# Minibinder variants against Immunity protein 63 domain-containing protein

The target was the Immunity protein 63 domain-containing protein from Lachnospiraceae, or possibly one domain of it.

Target sequence: MSESAALFRKGRYVTEKDLDIIINIFKDMKFVAGRKSELDEKDSGWVLSFVNDDWIKRWEGYYYQENGMDDNDHIIIYFYKNARDSFFEYIPSMKQYLPYYLLVDNMLRREKTLLEFLHRYFILFPEDVFWGDYFYTKDDIDKVYAKVPWNENWCYEDPKTF

Starting binder sequence: SLNMDVAEVRIALGKLTRKLRDGEITEEDIAELEELLAYVREIRRRGTDPDDGAYELAERGLKRALERARA

All structures and outcomes here were computed by a prediction model rather than measured, and real binding may differ.

1. The first candidate, p.Glu56His/p.Arg60Lys in the binder's third helix, was predicted to bind better than the start. His56 kept the glutamate's hydrogen bonds to target Ser4 and added packing against Glu3 and Ser4. Lys60, like the arginine, reached the backbone of target Ser4 and Gly132 and lay against Trp131. Removing an acid beside target Glu3 may have helped, although neither edit was tested alone. This became the incumbent.

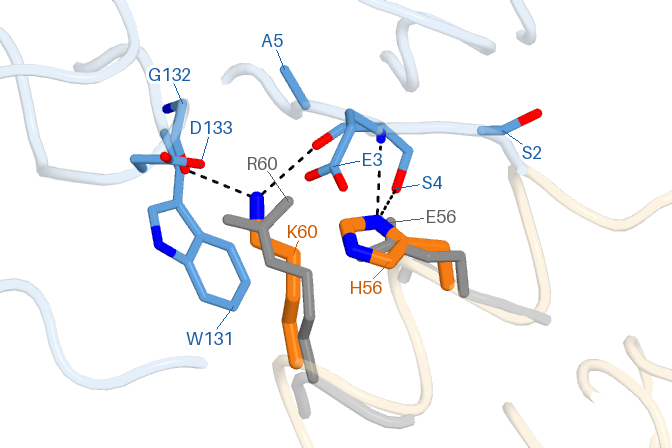
The p.Glu56His/p.Arg60Lys edits, with old side chains in gray, new ones in orange, and target residues including Glu3, Ser4 and Trp131 in blue. In every panel, a dashed line is a polar contact in that particular model; the text counts only contacts that most of the models share.

2. With p.Glu8Asp/p.Asp51Asn, the modelled interaction got stronger. Asp8, in the first helix, retained the salt bridge to target Lys42 but no longer packed against it, while loop residue Asn51 preserved the hydrogen bond to target Tyr78. These contacts did not explain the gain. Both edits were carried forward.

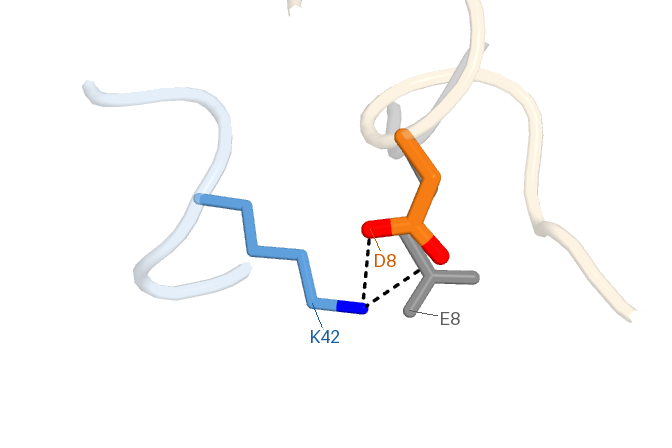
The p.Glu8Asp edit beside target Lys42.

3. The pair p.Arg21Asp/p.Arg44Glu was predicted to be strongly deleterious. In the incumbent, Arg21 of the first helix rested on target Tyr97, and Arg44 of the second hydrogen-bonded to the backbone of target Ser2. With both charges reversed, the binder could not be placed reliably. Short acids would probably replace neither arginine's long packing surface nor its hydrogen-bond donors.

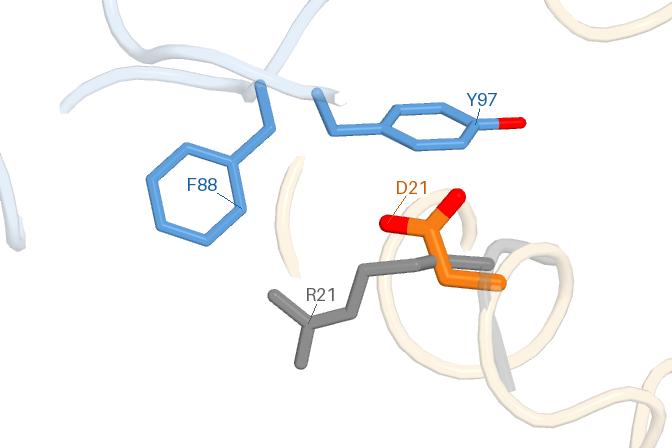
The p.Arg21Asp edit, overlaid on the incumbent's pose, near target Phe88 and Tyr97.

4. Predicted binding was essentially unchanged by p.Leu13Ile/p.Leu57Ile. Ile13 still touched target Phe87. Ile57, in the third helix, lost Phe87 but kept its backbone hydrogen bond to target Ser4 and its place among Ala5, Ala6, Tyr100, Leu103 and Trp131. This hydrophobic patch apparently accepted either branching pattern. The incumbent kept its leucines.

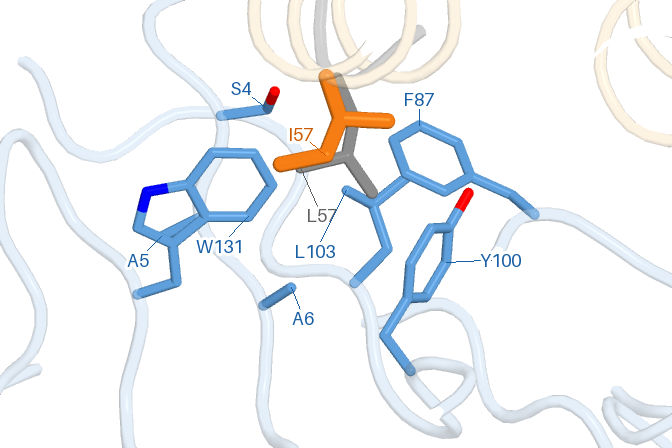
The p.Leu57Ile edit among target Ala6, Phe87, Tyr100, Leu103 and Trp131.

5. Introducing p.Asp52Ser/p.Arg64Ile made the modelled interaction much weaker. Binder Asp52 had hydrogen-bonded to the backbone of target Ser2. Further along the third helix, Arg64 had formed a salt bridge with target Glu89, bonded to the Tyr90 backbone and packed against Trp131 and Phe135. No dependable complex emerged. Isoleucine's inability to make those polar contacts was a plausible cause, but the serine could also have contributed.

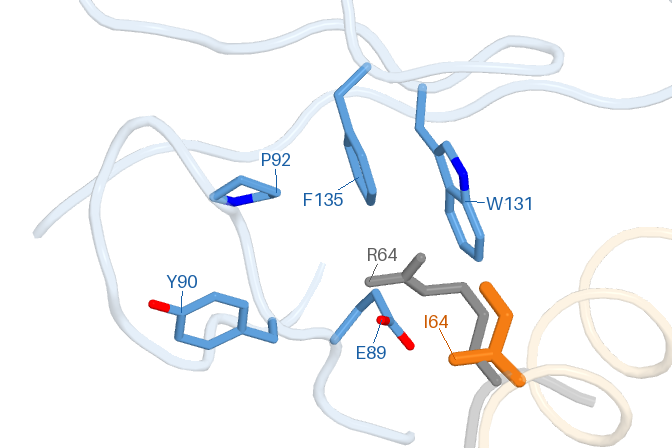
The p.Arg64Ile edit with target Glu89, Tyr90, Trp131 and Phe135.

6. The candidate p.Leu13Ile/p.His56Gln was predicted to bind worse. Ile13 stayed on target Phe87, and Gln56 held the hydrogen bonds to target Ser4 but packed against Ser2 in place of Glu3. Binder Arg44 and Asn51 also lost their hydrogen bonds to the target. Because Ile13 had appeared in a neutral pair, losing the histidine ring seemed the likelier cause.

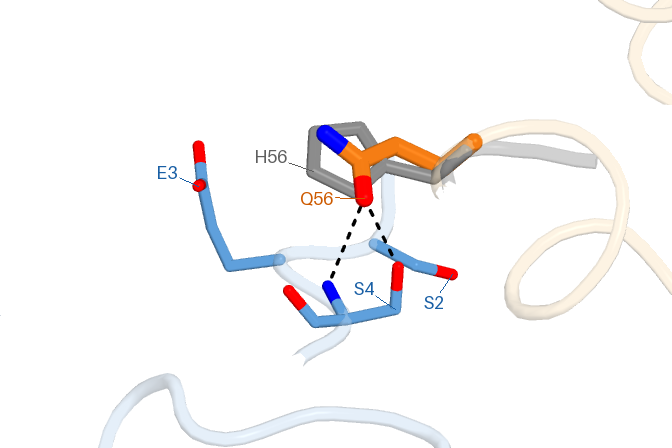
The p.His56Gln edit alongside target Ser2, Glu3 and Ser4.

7. For p.Arg21Met/p.His56Glu, predicted binding was sharply reduced. The edits removed the arginine lying on target Tyr97 and the histidine lying on target Glu3 and Ser4, and the binder's position became uncertain. Glutamate may have been repelled by target Glu3, but the starting design had formed an interface with Glu56, suggesting that Met21 shared the blame.

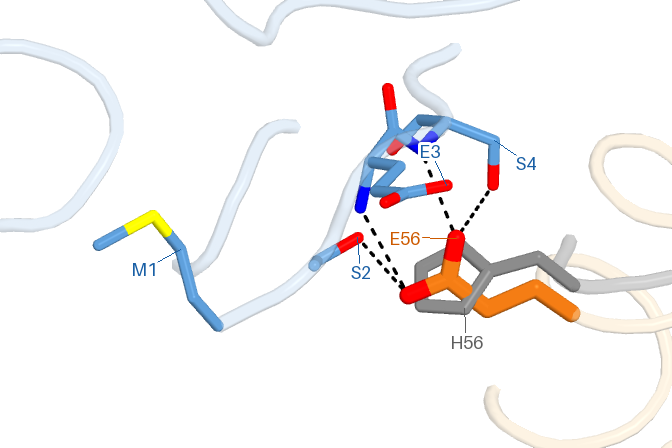
The p.His56Glu edit next to target Met1 through Ser4.

8. Combining p.Arg21Glu/p.Asp52Trp was predicted to be highly deleterious. The incumbent's contacts with target Tyr97 and the Ser2 backbone were both at stake, and the model found no convincing arrangement. An acid may have suited the aromatic surface poorly, or the bulky indole may have crowded the target's N-terminus; the two effects could not be separated.

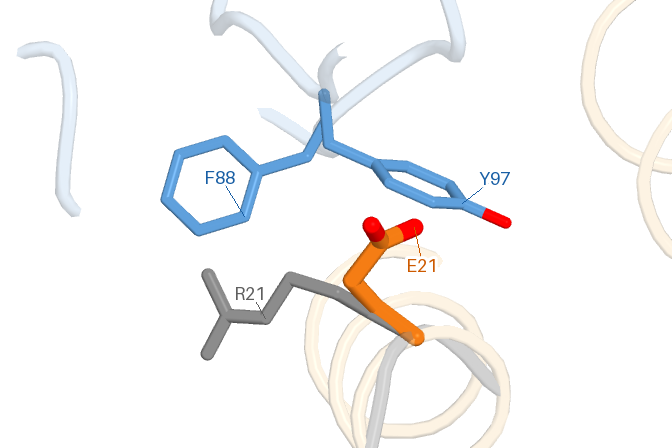
The p.Arg21Glu edit, superimposed on the incumbent's pose, with target Phe88 and Tyr97.

9. A binder carrying p.Arg18Gln/p.Asp52Met was predicted to bind far worse. Arg18, in the first helix, had only grazed target Arg84 and Phe88, and Gln18 still brushed Phe88. Met52 gave up the hydrogen bond to the target's Ser2 backbone and found no lasting partner. That pointed toward a need for a short hydrogen-bond acceptor at binder position 52, without isolating it.

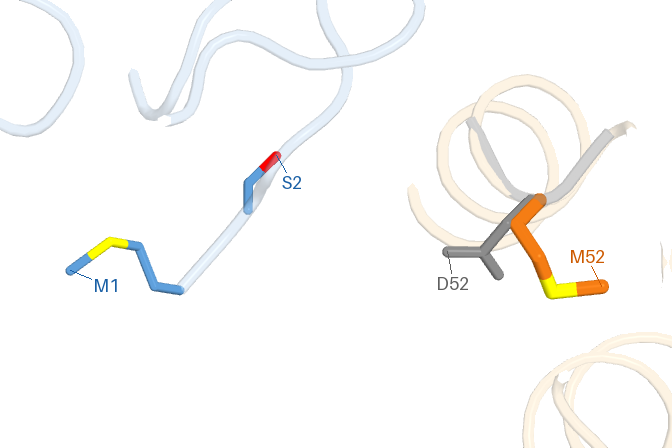
The p.Asp52Met edit near target Met1 and Ser2.

10. With p.Tyr39Ser/p.Ala54Arg, predicted binding was improved. Position 39, in the second helix, made no consistent target contact before or after. In the third helix, Ala54 had scarcely reached target Tyr80 and Leu103, whereas Arg54 formed a salt bridge with target Asp43, hydrogen-bonded to Tyr80 and packed against Tyr78 and Leu103. Its long stem and charged tip probably accounted for the gain, despite the loss of binder Asn51's bond to target Tyr78. Both edits joined the incumbent.

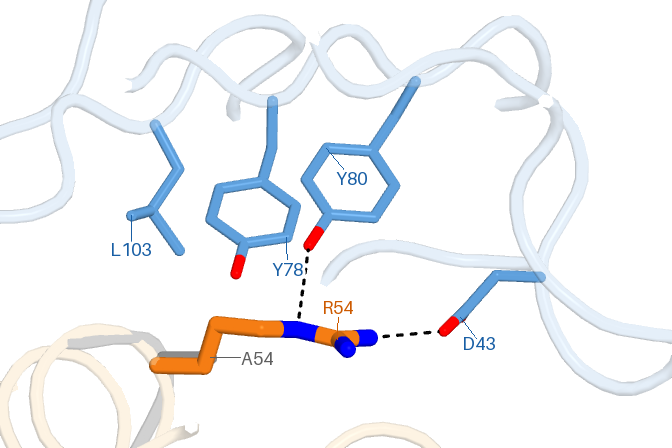
The p.Ala54Arg edit with target Asp43, Tyr78, Tyr80 and Leu103.

11. The first-helix edits p.Arg10Trp/p.Leu13Met left the modelled interaction far weaker. Arg10 had paired with target Asp43, hydrogen-bonded to the Asp85 backbone and lain against Asp85 and Ser86. Trp10 exchanged all of this for packing on target Phe87 and Tyr100, while Met13 maintained its own contact with Phe87. Aromatic packing was apparently a poor substitute for arginine's polar interactions.

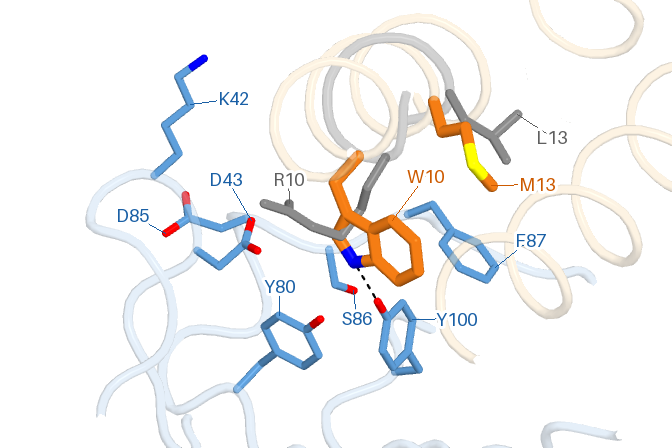
The p.Arg10Trp/p.Leu13Met edits amid target Asp43, Asp85, Ser86, Phe87 and Tyr100.

12. Predicted binding was reduced by p.His56Gln/p.Lys63Arg. Gln56 retained only the hydrogen bond to the target's Ser4 backbone, and neither residue at binder position 63 engaged the target steadily. Elsewhere, binder Arg54 lost its salt bridge, Arg44 and Asp52 released the backbone of target Ser2, and Asp52 approached the like-charged target Asp105. As in candidate 6, histidine seemed to help seat the neighbouring contacts.

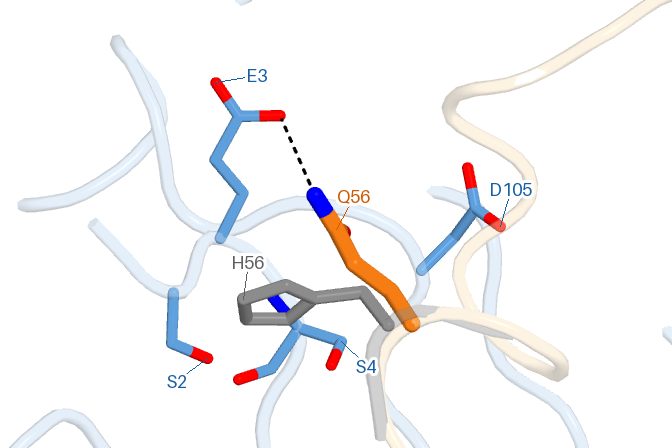
The p.His56Gln edit with target Ser2, Glu3, Ser4 and Asp105.

13. The candidate p.Arg10Phe/p.Ala71Gln was predicted to bind much worse. Phe10 behaved like the tryptophan, settling against target Phe87 and Tyr100 and abandoning Asp43 and Asp85. The binder's terminal residue had no stable target contact in either form. Two aromatics with the same result strengthened the case that position 10 needed arginine's charge and hydrogen bonding.

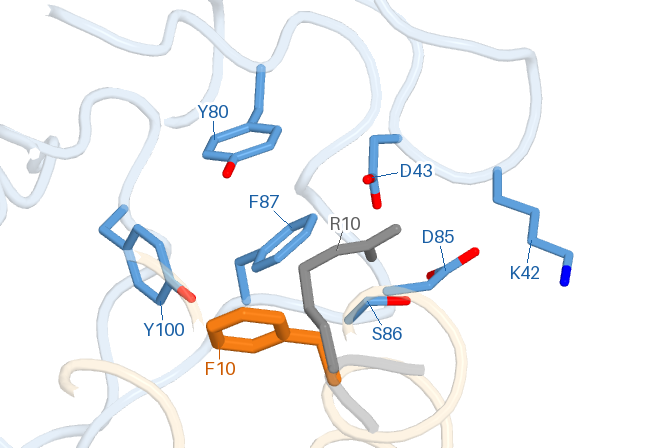
The p.Arg10Phe edit near target Asp43, Asp85, Phe87 and Tyr100.

14. The pair p.Leu13Ile/p.Arg21Gln was predicted to be deleterious. Ile13 again preserved its contact with target Phe87, but Gln21 touched only target Tyr97, where the incumbent's arginine spanned Phe88 and Tyr97. Binder Thr17 also lost its hydrogen bond to the target's Phe88 backbone, and binder Leu57 slipped off Phe87. Glutamine may have been too short to cover both rings.

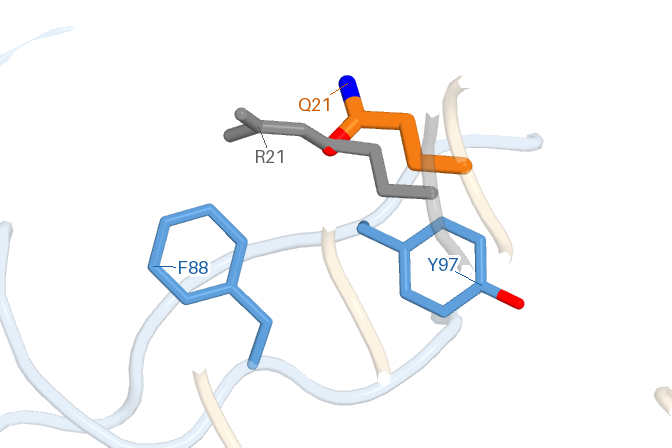
The p.Arg21Gln edit beside target Phe88 and Tyr97.

15. After p.Asp5Glu/p.Leu20Phe, the modelled interaction got much weaker. Asp5, in the binder's opening loop, had made a salt bridge with target Lys42, and Leu20 had leaned on target Tyr97. Both edits preserved the general chemistry while adding size, so a steric problem was conceivable, but the predicted complex was too uncertain to show a cause.

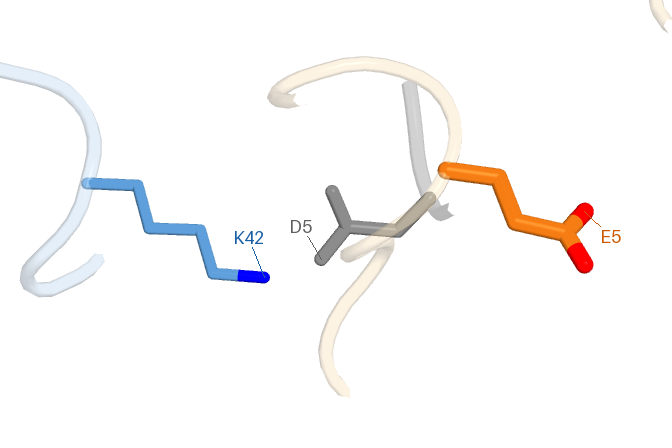
The p.Asp5Glu edit, placed on the incumbent's pose, beside target Lys42.

16. With p.Asp52His/p.Gly61Asp, predicted binding was greatly reduced. Gly61, in the third helix, had sat just within reach of target Phe87, Glu89 and Trp131, so an aspartate there may have crowded the rings and repelled Glu89. The other edit removed the aspartate that bonded to the target's Ser2 backbone. There was no trustworthy pose with which to distinguish these explanations.

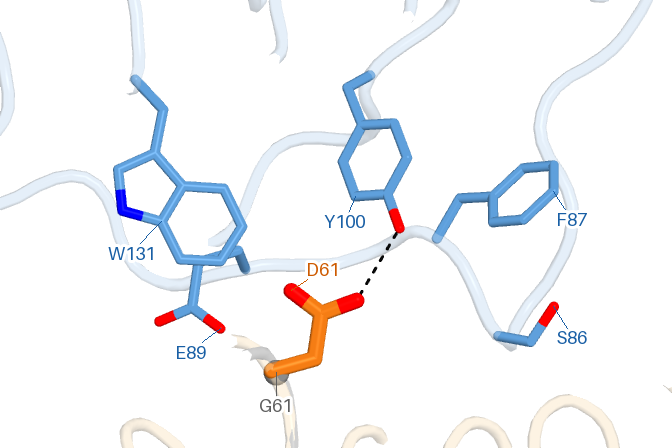
The p.Gly61Asp edit facing target Phe87, Glu89 and Trp131.

The best design overall was candidate 10, which carried p.Glu8Asp/p.Tyr39Ser/p.Asp51Asn/p.Ala54Arg/p.Glu56His/p.Arg60Lys. It had a confidently modelled interface and was predicted to bind far better than the start.

Final binder sequence: SLNMDVADVRIALGKLTRKLRDGEITEEDIAELEELLASVREIRRRGTDPNDGRYHLAEKGLKRALERARA

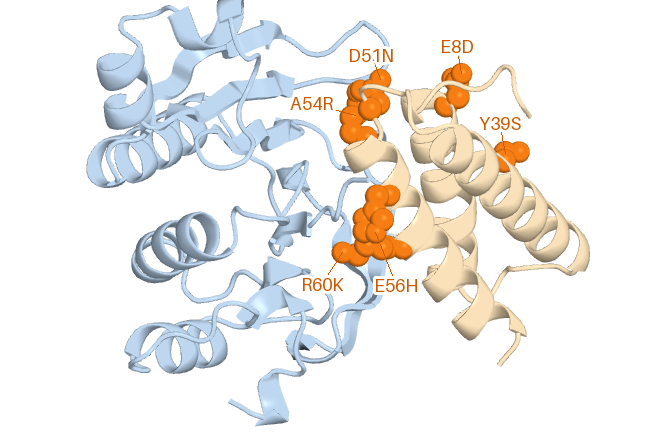
The whole final complex, with the target in pale blue, the binder in pale orange and side chains that differ from the start as orange spheres.

The predictions favored an interface carried by the binder's first and third helices, with arginines where target acids lay beside packing surfaces. Binder Arg10 and Arg54 paired with target Asp43, and binder Arg64 with target Glu89. Binder Arg21 covered the target's Phe88 and Tyr97 rings, while the short acids at binder positions 5 and 8 met target Lys42.

The hydrophobic contacts suited medium-sized aliphatic side chains: binder Leu13 on target Phe87, Leu20 on target Tyr97, and Leu57 in the patch around target Trp131, with isoleucine tolerated at 13 and 57. Along the target's N-terminus, the preferred binder residues were Arg44, Asp52, His56 and Lys60, all hydrogen-bonding to its backbone.

The predictions argued against aromatics at binder position 10, glutamine or glutamate at 56, and replacing Arg21 or Asp52. They also disfavored candidates with an acid at 44 or 61, isoleucine at 64, or larger residues at 5 and 20. Because every candidate carried two edits, these preferences for individual positions remained inferences.